# Side-chain changes in a minibinder against a Ligilactobacillus protein

The target is a resolvase helix-turn-helix (HTH) domain-containing protein from Ligilactobacillus, or possibly one domain of it.

Target sequence: MYEKGFAYLLQGEHEKVIYGVLKHLHVSRQNPDYEDLVVEGQLVFAQAFCMYCESHAIVKEAEVMPYLYQKIKWRLLDVLRKKTCLKQRQCSLPATEEMLWAKEESDFDDLATGDLLARLWEKCTLNEQNFLALRLNSDISVAEIAKLLAVSRKTVYKYKGSILKKYKAL

Starting minibinder, 86 residues: MFEELLEEFEEVFQMSKDKLLNDPNPYAGMGMFIRGSKRLLDKFPELKEEYPDELSQEDFDELLESVMEKLKILNEIFEEKMREMQ

This is the structural model for those sequences.
């Protein structure tokens, strides 16, 4: 349930991931919902950690913390979307989840360590973002990435080259 | 000394439970419990260093276990209230 996850949350500085997500989402500490969002993040942390432990025999901090970051970010985005919808009330349905998240910086392990990576993501096309996500989330070959994206290996190398040019232009 | 910490924790739990049951915002009570429990757990190592003959590692483990038990209770209430709000 939550037990292992709360124990993990309370160890060391693991709870800082929640504040990192809130900072990434540009949630002000003066926001009247800030404390509620922290509590939601704590609950999701505990839930997601337990789910991670059910699917992974070994827990490595370097692997579980990015997973927790992503789960917390998705939950808090959903909470923020619902609050925006309620405030508008006359809005039939907010923009699609893709449109809402198009204004948000994408979540990668390196985003917590570098503002430059967030700016790079924003400059990437959808295909380049998909490549970056696959490379960061798995140790798969160029051939496997090409198959997953339904493009040639040559095209995957073009994405890599384009991403590098954009990174150098930051 | 450990008895005083357990009494303080019981007060945190009861106040949090009352808040969870009575405040229309279910995050208020749950947040109170998490913050209060963390404060006590963070305070314990400092007290153990200051009063090593009165506090042991077994006392810390007992406090942590009690926190986890009470969290289960509060979470059931929290989830029920969240379902009622949907």
């Amino acid at each position: 349930m939550y037990e292992k996850g709360f124990a993990y949350l309370l160890q060391g500085e693991h709870e800082k991931v929640i504040y990192g997500v809130l900072k990434h989402l540009h949630v002000s500490r003066q926001n009247p919902d800030y404390e509620d969002l922290v509590v939601e993040g704590q609950l999701v942390f505990a839930q997601a950690f337990c789910m991670y432990c059910e699917s992974h025999a070994i827990v490595k901090e370097a692997e579980v913390m990015p997973y927790l970051y992503q789960k917390i970010k998705w939950r808090l985005l959903d909470v923020l979307r619902k609050k925006t919808c309620l405030k508008q009330r006359q809005c039939s349905l907010p923009a699609t989840e893709e449109m809402l998240w198009a204004k948000e910086e994408s979540d990668f392990d390196d985003l917590a360590t570098g503002d430059l990576l967030a700016r790079l993501w924003e400059k990437c096309t959808l295909n380049e973002q998909n490549f970056l996500a696959l490379r960061l989330n798995s140790d798969i070959s160029v051939a496997e990435i090409a198959k997953l994206l339904a493009v040639s290996r040559k095209t995957v190398y073009k994405y890599k080259g384009s991403i590098l040019k954009k990174y150098k232009a930051l | 000394m450990f008895e005083e910490l357990l009494e303080e924790f019981e007060e945190v739990f009861q106040m949090s439970k009352d808040k969870l049951l009575n405040d229309p915002n279910p995050y208020a009570g749950m947040g109170m419990f998490i913050r209060g429990s963390k404060r006590l757990l963070d305070k314990f190592p400092e007290l153990k260093e200051e009063y090593p003959d009165e506090l042991s590692q077994e006392d810390f483990d007992e406090l942590l276990e009690s926190v986890m038990e009470k969290l289960k209770i509060l979470n059931e209430i929290f989830e029920e209230k969240m379902r009622e709000m949907q």

The site spans two mostly helical stretches of the target. One runs from Y2 to E15 and includes the hydrophobic F6 and L10. The other runs from E35 to L43 and mixes acidic side chains with the nonpolar V39 and L43. The binder faces them with its helices 2 and 3.

Each candidate makes one change to the working design, the best sequence so far, and is compared with it. All structures and binding effects here are computed and would need testing by experiment.

## 1. F78Y

Binder F78, in helix 3, rests against target L43, and tyrosine adds a hydroxyl to its ring. Computed binding stays about level, so F78 remains.

Y78 keeps the L43 contact and forms a hydrogen bond to target E40. That bond may only repay the cost of drawing both groups away from water.

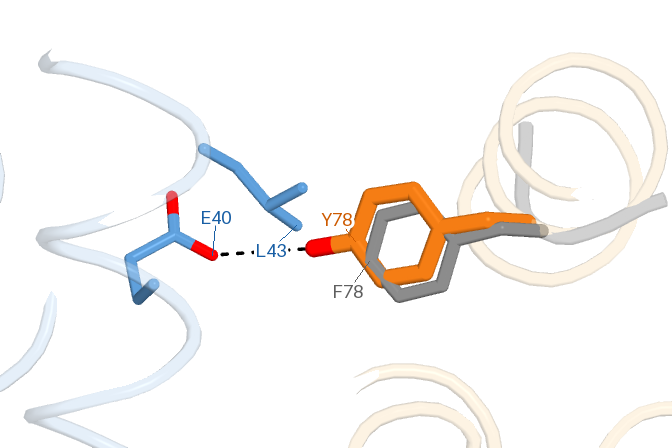
F78Y beside target E40 and L43, with the old side chain gray, the new one orange and target residues blue. These views use one predicted model apiece and draw its polar contacts as dashes; only those that persist from model to model count as bonds in the text.

## 2. Y27H

In helix 2, binder Y27 lies against target D36, V39 and E40 and hydrogen-bonds to E40. With the smaller histidine, computed binding is essentially unchanged, and the working design keeps Y27.

The binder shifts, placing H27 against target V39 and L43. Binder K38 gains hydrogen bonds to the target backbone at L10 and G12, while binder M68 leaves target E3. These gains and losses may cancel.

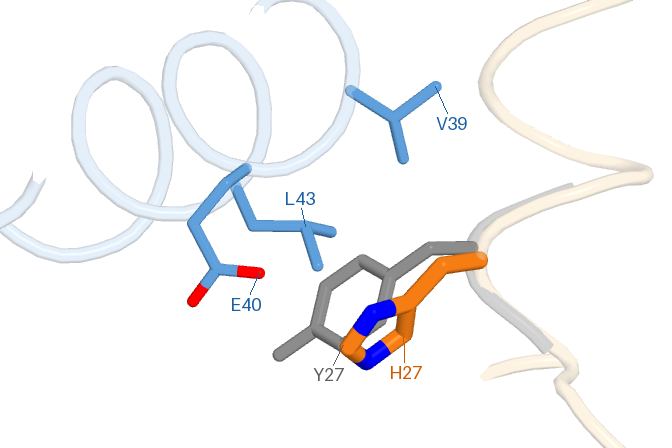
Y27H with target V39, E40 and L43, the old binder overlaid on the new pose.

## 3. K72R

Binder K72, in helix 3, touches target E3 and forms a salt bridge with it. Arginine preserves the positive charge. The change leaves computed binding about where it was and is set aside.

R72 still lies against E3, but without the salt bridge, which suggests that this pairing adds little.

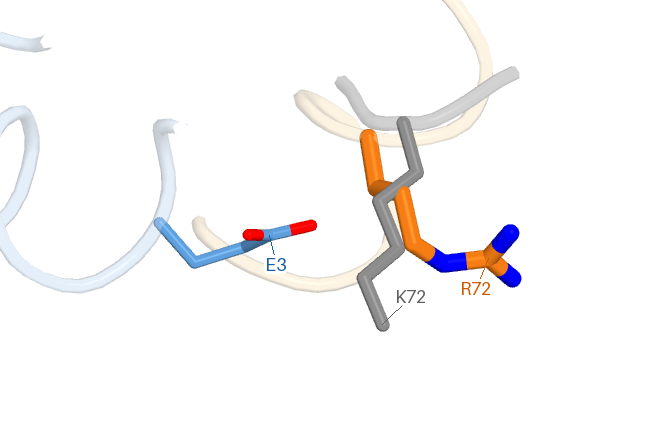
K72R next to target E3.

## 4. K72Q

Glutamine removes the charge that binder K72 presents to target E3. Computed binding again holds steady, and K72 stays.

Q72 only grazes target M1 and E3. Taken with the arginine result, this implies that position 72 carries little of the interface.

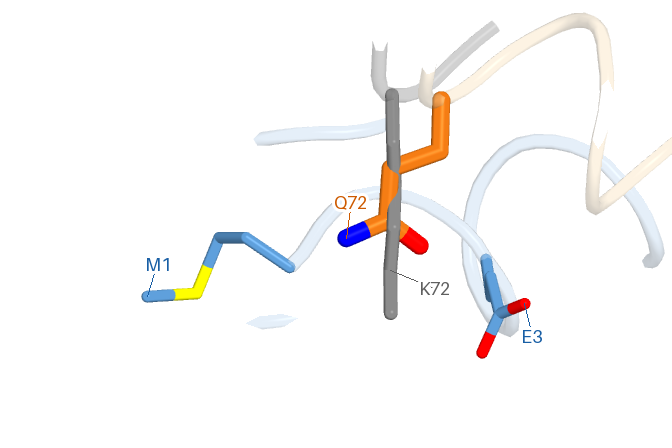
K72Q with target M1 and E3.

## 5. V67A

Binder V67, in helix 3, has no consistent contact with the target. Alanine trims its branched side chain to a methyl group. Computed binding goes up sharply, and V67A enters the working design.

A67 itself only brushes target F6 and L10, but helix 2 engages more fully. Binder F33 meets F6, S37 meets L10, and K38 hydrogen-bonds to the L10 backbone while giving up its packing against target E15. Valine probably takes up room that the surrounding residues need to settle onto the target.

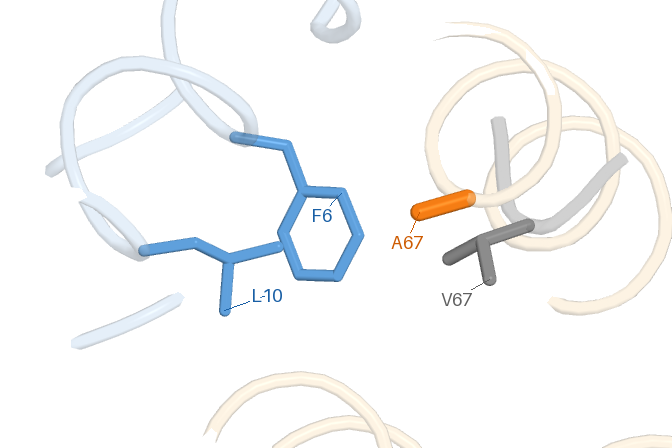
V67A near target F6 and L10.

## 6. M30V

In helix 2, binder M30 makes glancing contact with target V39 and L43. With the shorter, branched valine, computed binding goes down, so M30 is retained.

V30 sits against V39, so the contacts alone do not explain the loss. One possibility is that valine, which branches close to the backbone, suits this helix less well than methionine.

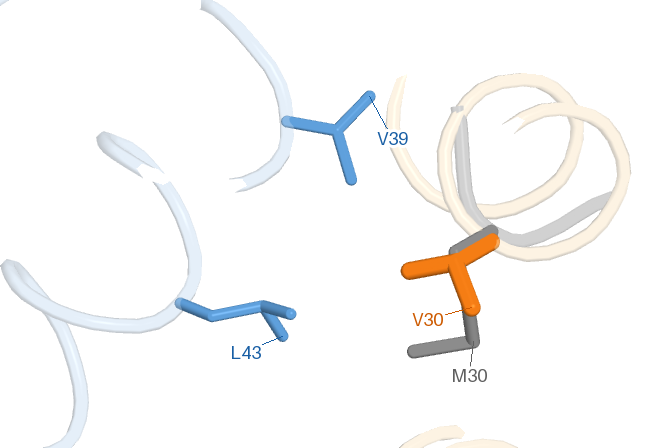
M30V with target V39 and L43.

## 7. L71M

Binder L71, in helix 3, leans on target F6. Methionine is also nonpolar, but longer and unbranched. Computed binding goes up, and the change is carried forward.

M71 reaches target Y2 as well as F6, and neighboring binder K72 settles against target E3. A more flexible side chain probably fits better around these aromatic rings.

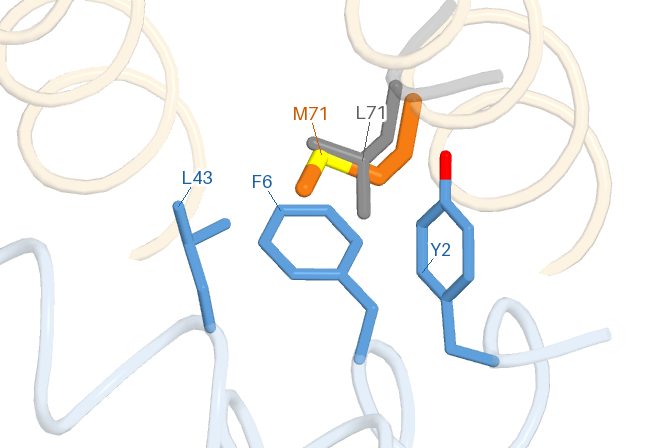
L71M among target Y2, F6 and L43.

## 8. F33S

The ring of binder F33, in helix 2, contacts target F6. This candidate replaces it with a small, polar serine. Computed binding drops, and the working design keeps F33.

S33 makes no lasting target contact, and binder I34 also loses F6. Binder N75 now touches F6 and K72 forms a salt bridge with target E3, but these apparently cannot replace the lost hydrophobic packing.

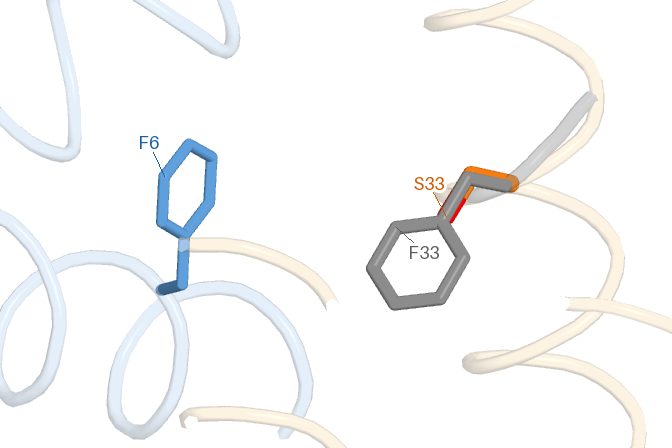
F33S beside target F6.

## 9. F33M

Methionine puts a flexible, nonpolar chain where binder F33 meets target F6. Computed binding goes down here too, and F33 stays.

M33 fails to hold a target contact, binder I34 again loses F6, and binder N75 trades target Y2 for F6. Since serine and methionine both fall short, the position seems to need the ring's shape and bulk, beyond simple hydrophobicity.

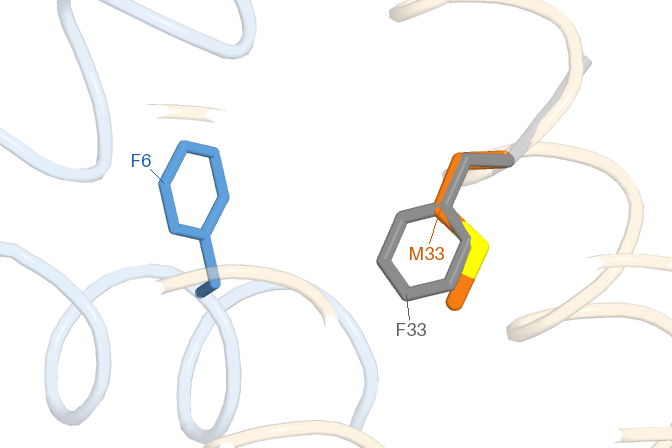
F33M beside target F6.

## 10. K38Q

Binder K38, in helix 2, hydrogen-bonds to the target backbone at L10 and G12 and lies along L10 and E15. Glutamine is shorter and neutral. Computed binding falls steeply, so K38 is kept.

Q38 still touches L10 and E15, but the backbone hydrogen bonds are gone. Lysine's reach and positive charge likely suit the carbonyl oxygens exposed where the target helix ends, with acidic E15 close by.

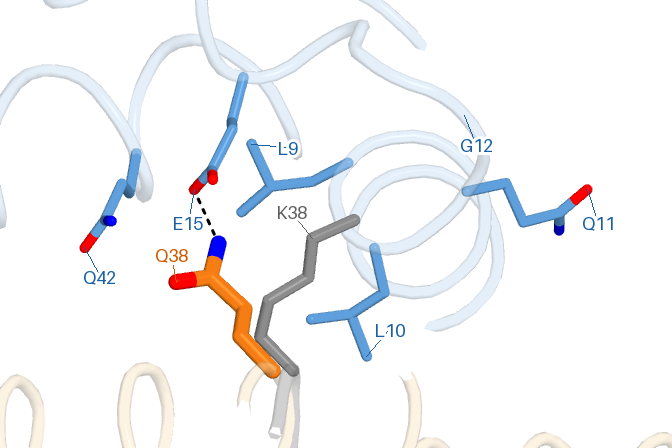
K38Q with target L9, L10, Q11, G12, E15 and Q42.

## 11. N75M

In helix 3, binder N75 rests on target Y2. Exchanging its polar amide for methionine sends computed binding up, and N75M joins the working design.

M75 has the same partner, Y2. Elsewhere, binder M30 closes on target V39 and binder A67 on target F6. The gain may come from this better seating, or from removing asparagine, which is generally unfavorable within a helix.

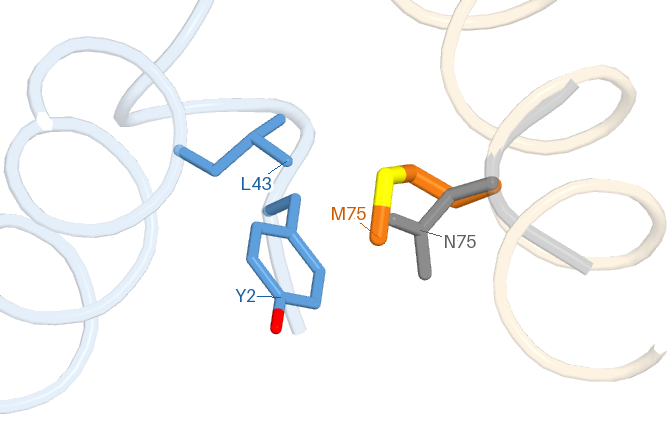
N75M near target Y2 and L43.

## 12. I34V

Binder I34, in helix 2, touches target F6 and Q42, and valine shortens it by one carbon. There is no appreciable change in computed binding, so I34 remains.

V34 reaches the same residues, suggesting that the extra carbon is dispensable.

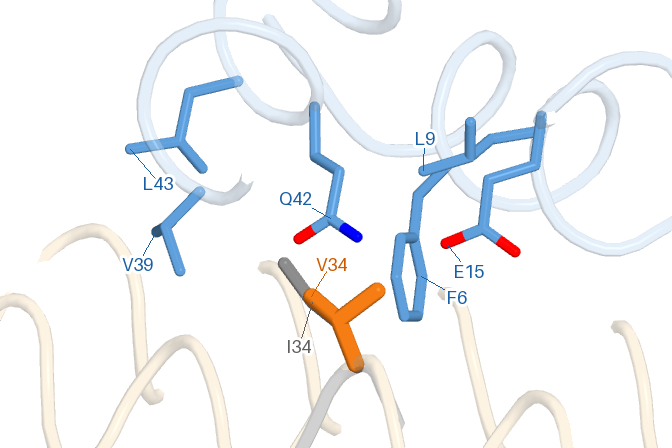
I34V with target F6, L9, E15, V39, Q42 and L43.

## 13. S37G

Binder S37, in helix 2, sits against target F6 and L10. Glycine removes the side chain altogether. Computed binding goes down, and the change is dropped.

G37 only skims L10, and binder M30 loses its hold on target V39. The likely costs are a gap in the packing and a more flexible helix, which this candidate cannot tell apart.

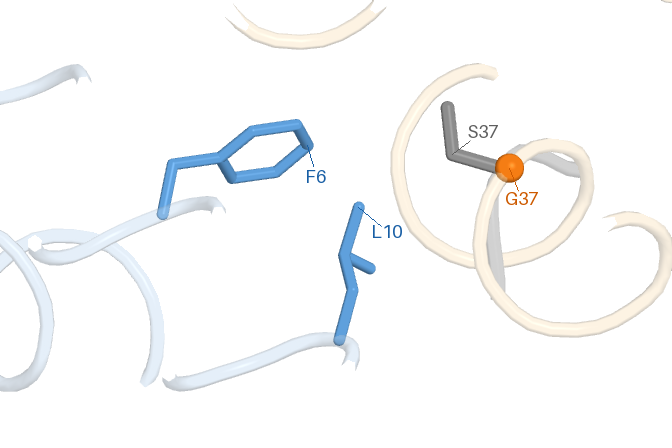
S37G next to target F6 and L10.

## 14. M75I

Binder M75, which contacts target Y2, becomes a branched isoleucine. Computed binding is much the same, and M75 stays.

I75 also lies against Y2, and binder E79 gains a hydrogen bond to that tyrosine. Methionine's particular shape appears unnecessary here.

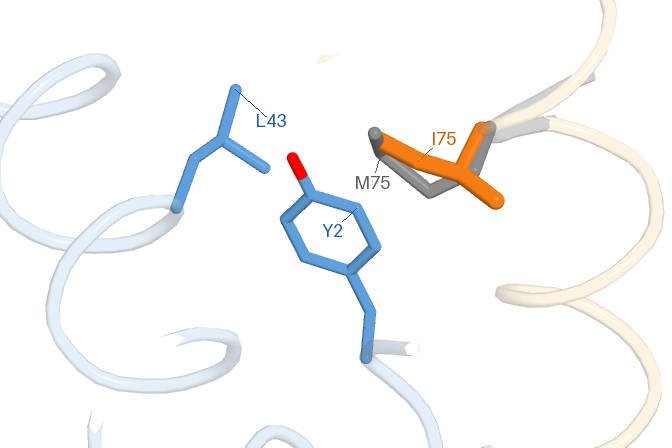
M75I with target Y2 and L43.

## 15. M75S

This time a small, polar serine replaces binder M75 opposite target Y2. Computed binding hardly moves, leaving the working design as it is.

S75 maintains the Y2 contact. Binder M71 also touches Y2 and E79 hydrogen-bonds to it, while binder R35 loses its salt bridge to target E35. Because methionine, isoleucine and serine perform alike, the gain from N75M may owe more to losing asparagine than to adding hydrophobic bulk.

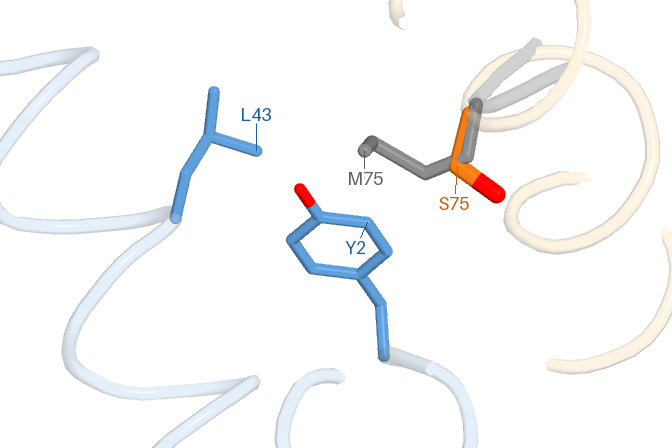
M75S with target Y2 and L43.

## 16. L64F

Binder L64, in helix 3, fits against target A7 and Q11. Phenylalanine brings a larger, rigid ring. Computed binding goes down by a wide margin, and L64 is retained.

F64 touches only A7. In helix 3, binder M68 and M75 gain contact with target F6, and M75 with L43. In helix 2, however, M30, F33 and S37 lose target V39, F6 and L10, respectively. The ring plausibly acts as a wedge that unseats helix 2.

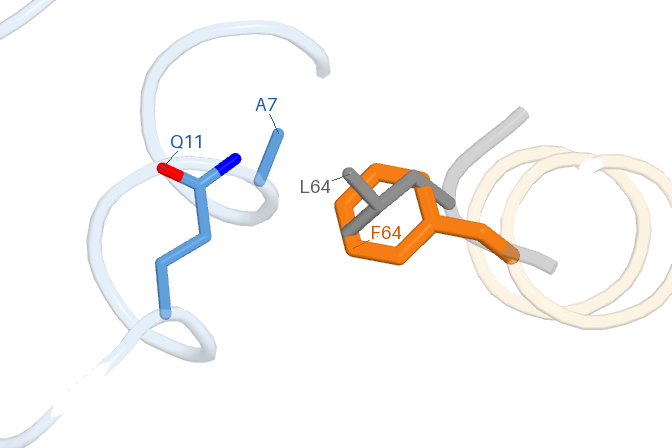
L64F beside target A7 and Q11.

## The resulting design

The best design overall carries V67A, L71M and N75M. Its computed binding is far above that of the start, and its interface is predicted with confidence.

Final sequence: MFEELLEEFEEVFQMSKDKLLNDPNPYAGMGMFIRGSKRLLDKFPELKEEYPDELSQEDFDELLESAMEKMKILMEIFEEKMREMQ

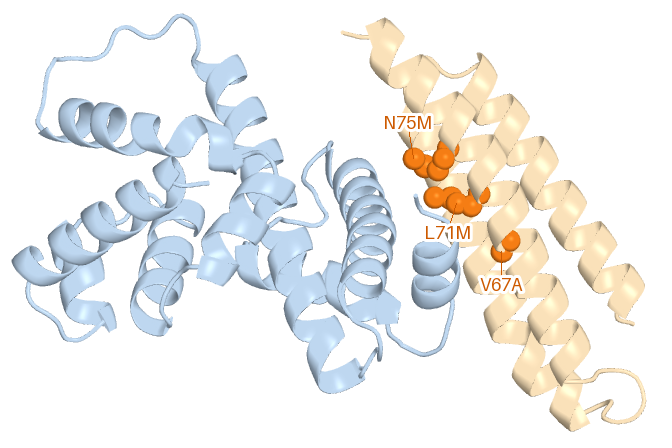
The whole final complex, with the target pale blue, the binder pale orange and the side chains that differ from the start as orange spheres.

## What this target wants from a binder

The predictions favor close packing around target F6 and L10. On binder helix 2, that means an aromatic ring at 33, isoleucine or valine at 34, and serine over glycine at 37. They strongly favor lysine over glutamine at 38, where it can hydrogen-bond to the target backbone at L10 and G12. Methionine is preferred to valine at 30, facing target V39.

On binder helix 3, size appears to matter most. The predictions favor leucine at 64, a small alanine at 67 and a flexible methionine at 71. Position 75 accepts methionine, isoleucine or serine, with asparagine less favorable.

The main things to avoid are extra bulk at binder positions 64 and 67 and the loss of K38 or the F33 ring. The changes tried at 27, 72 and 78 make little difference to computed binding, even when a hydrogen bond or salt bridge comes or goes. The predictions instead tend to reward side chains that let both binder helices sit against the target together.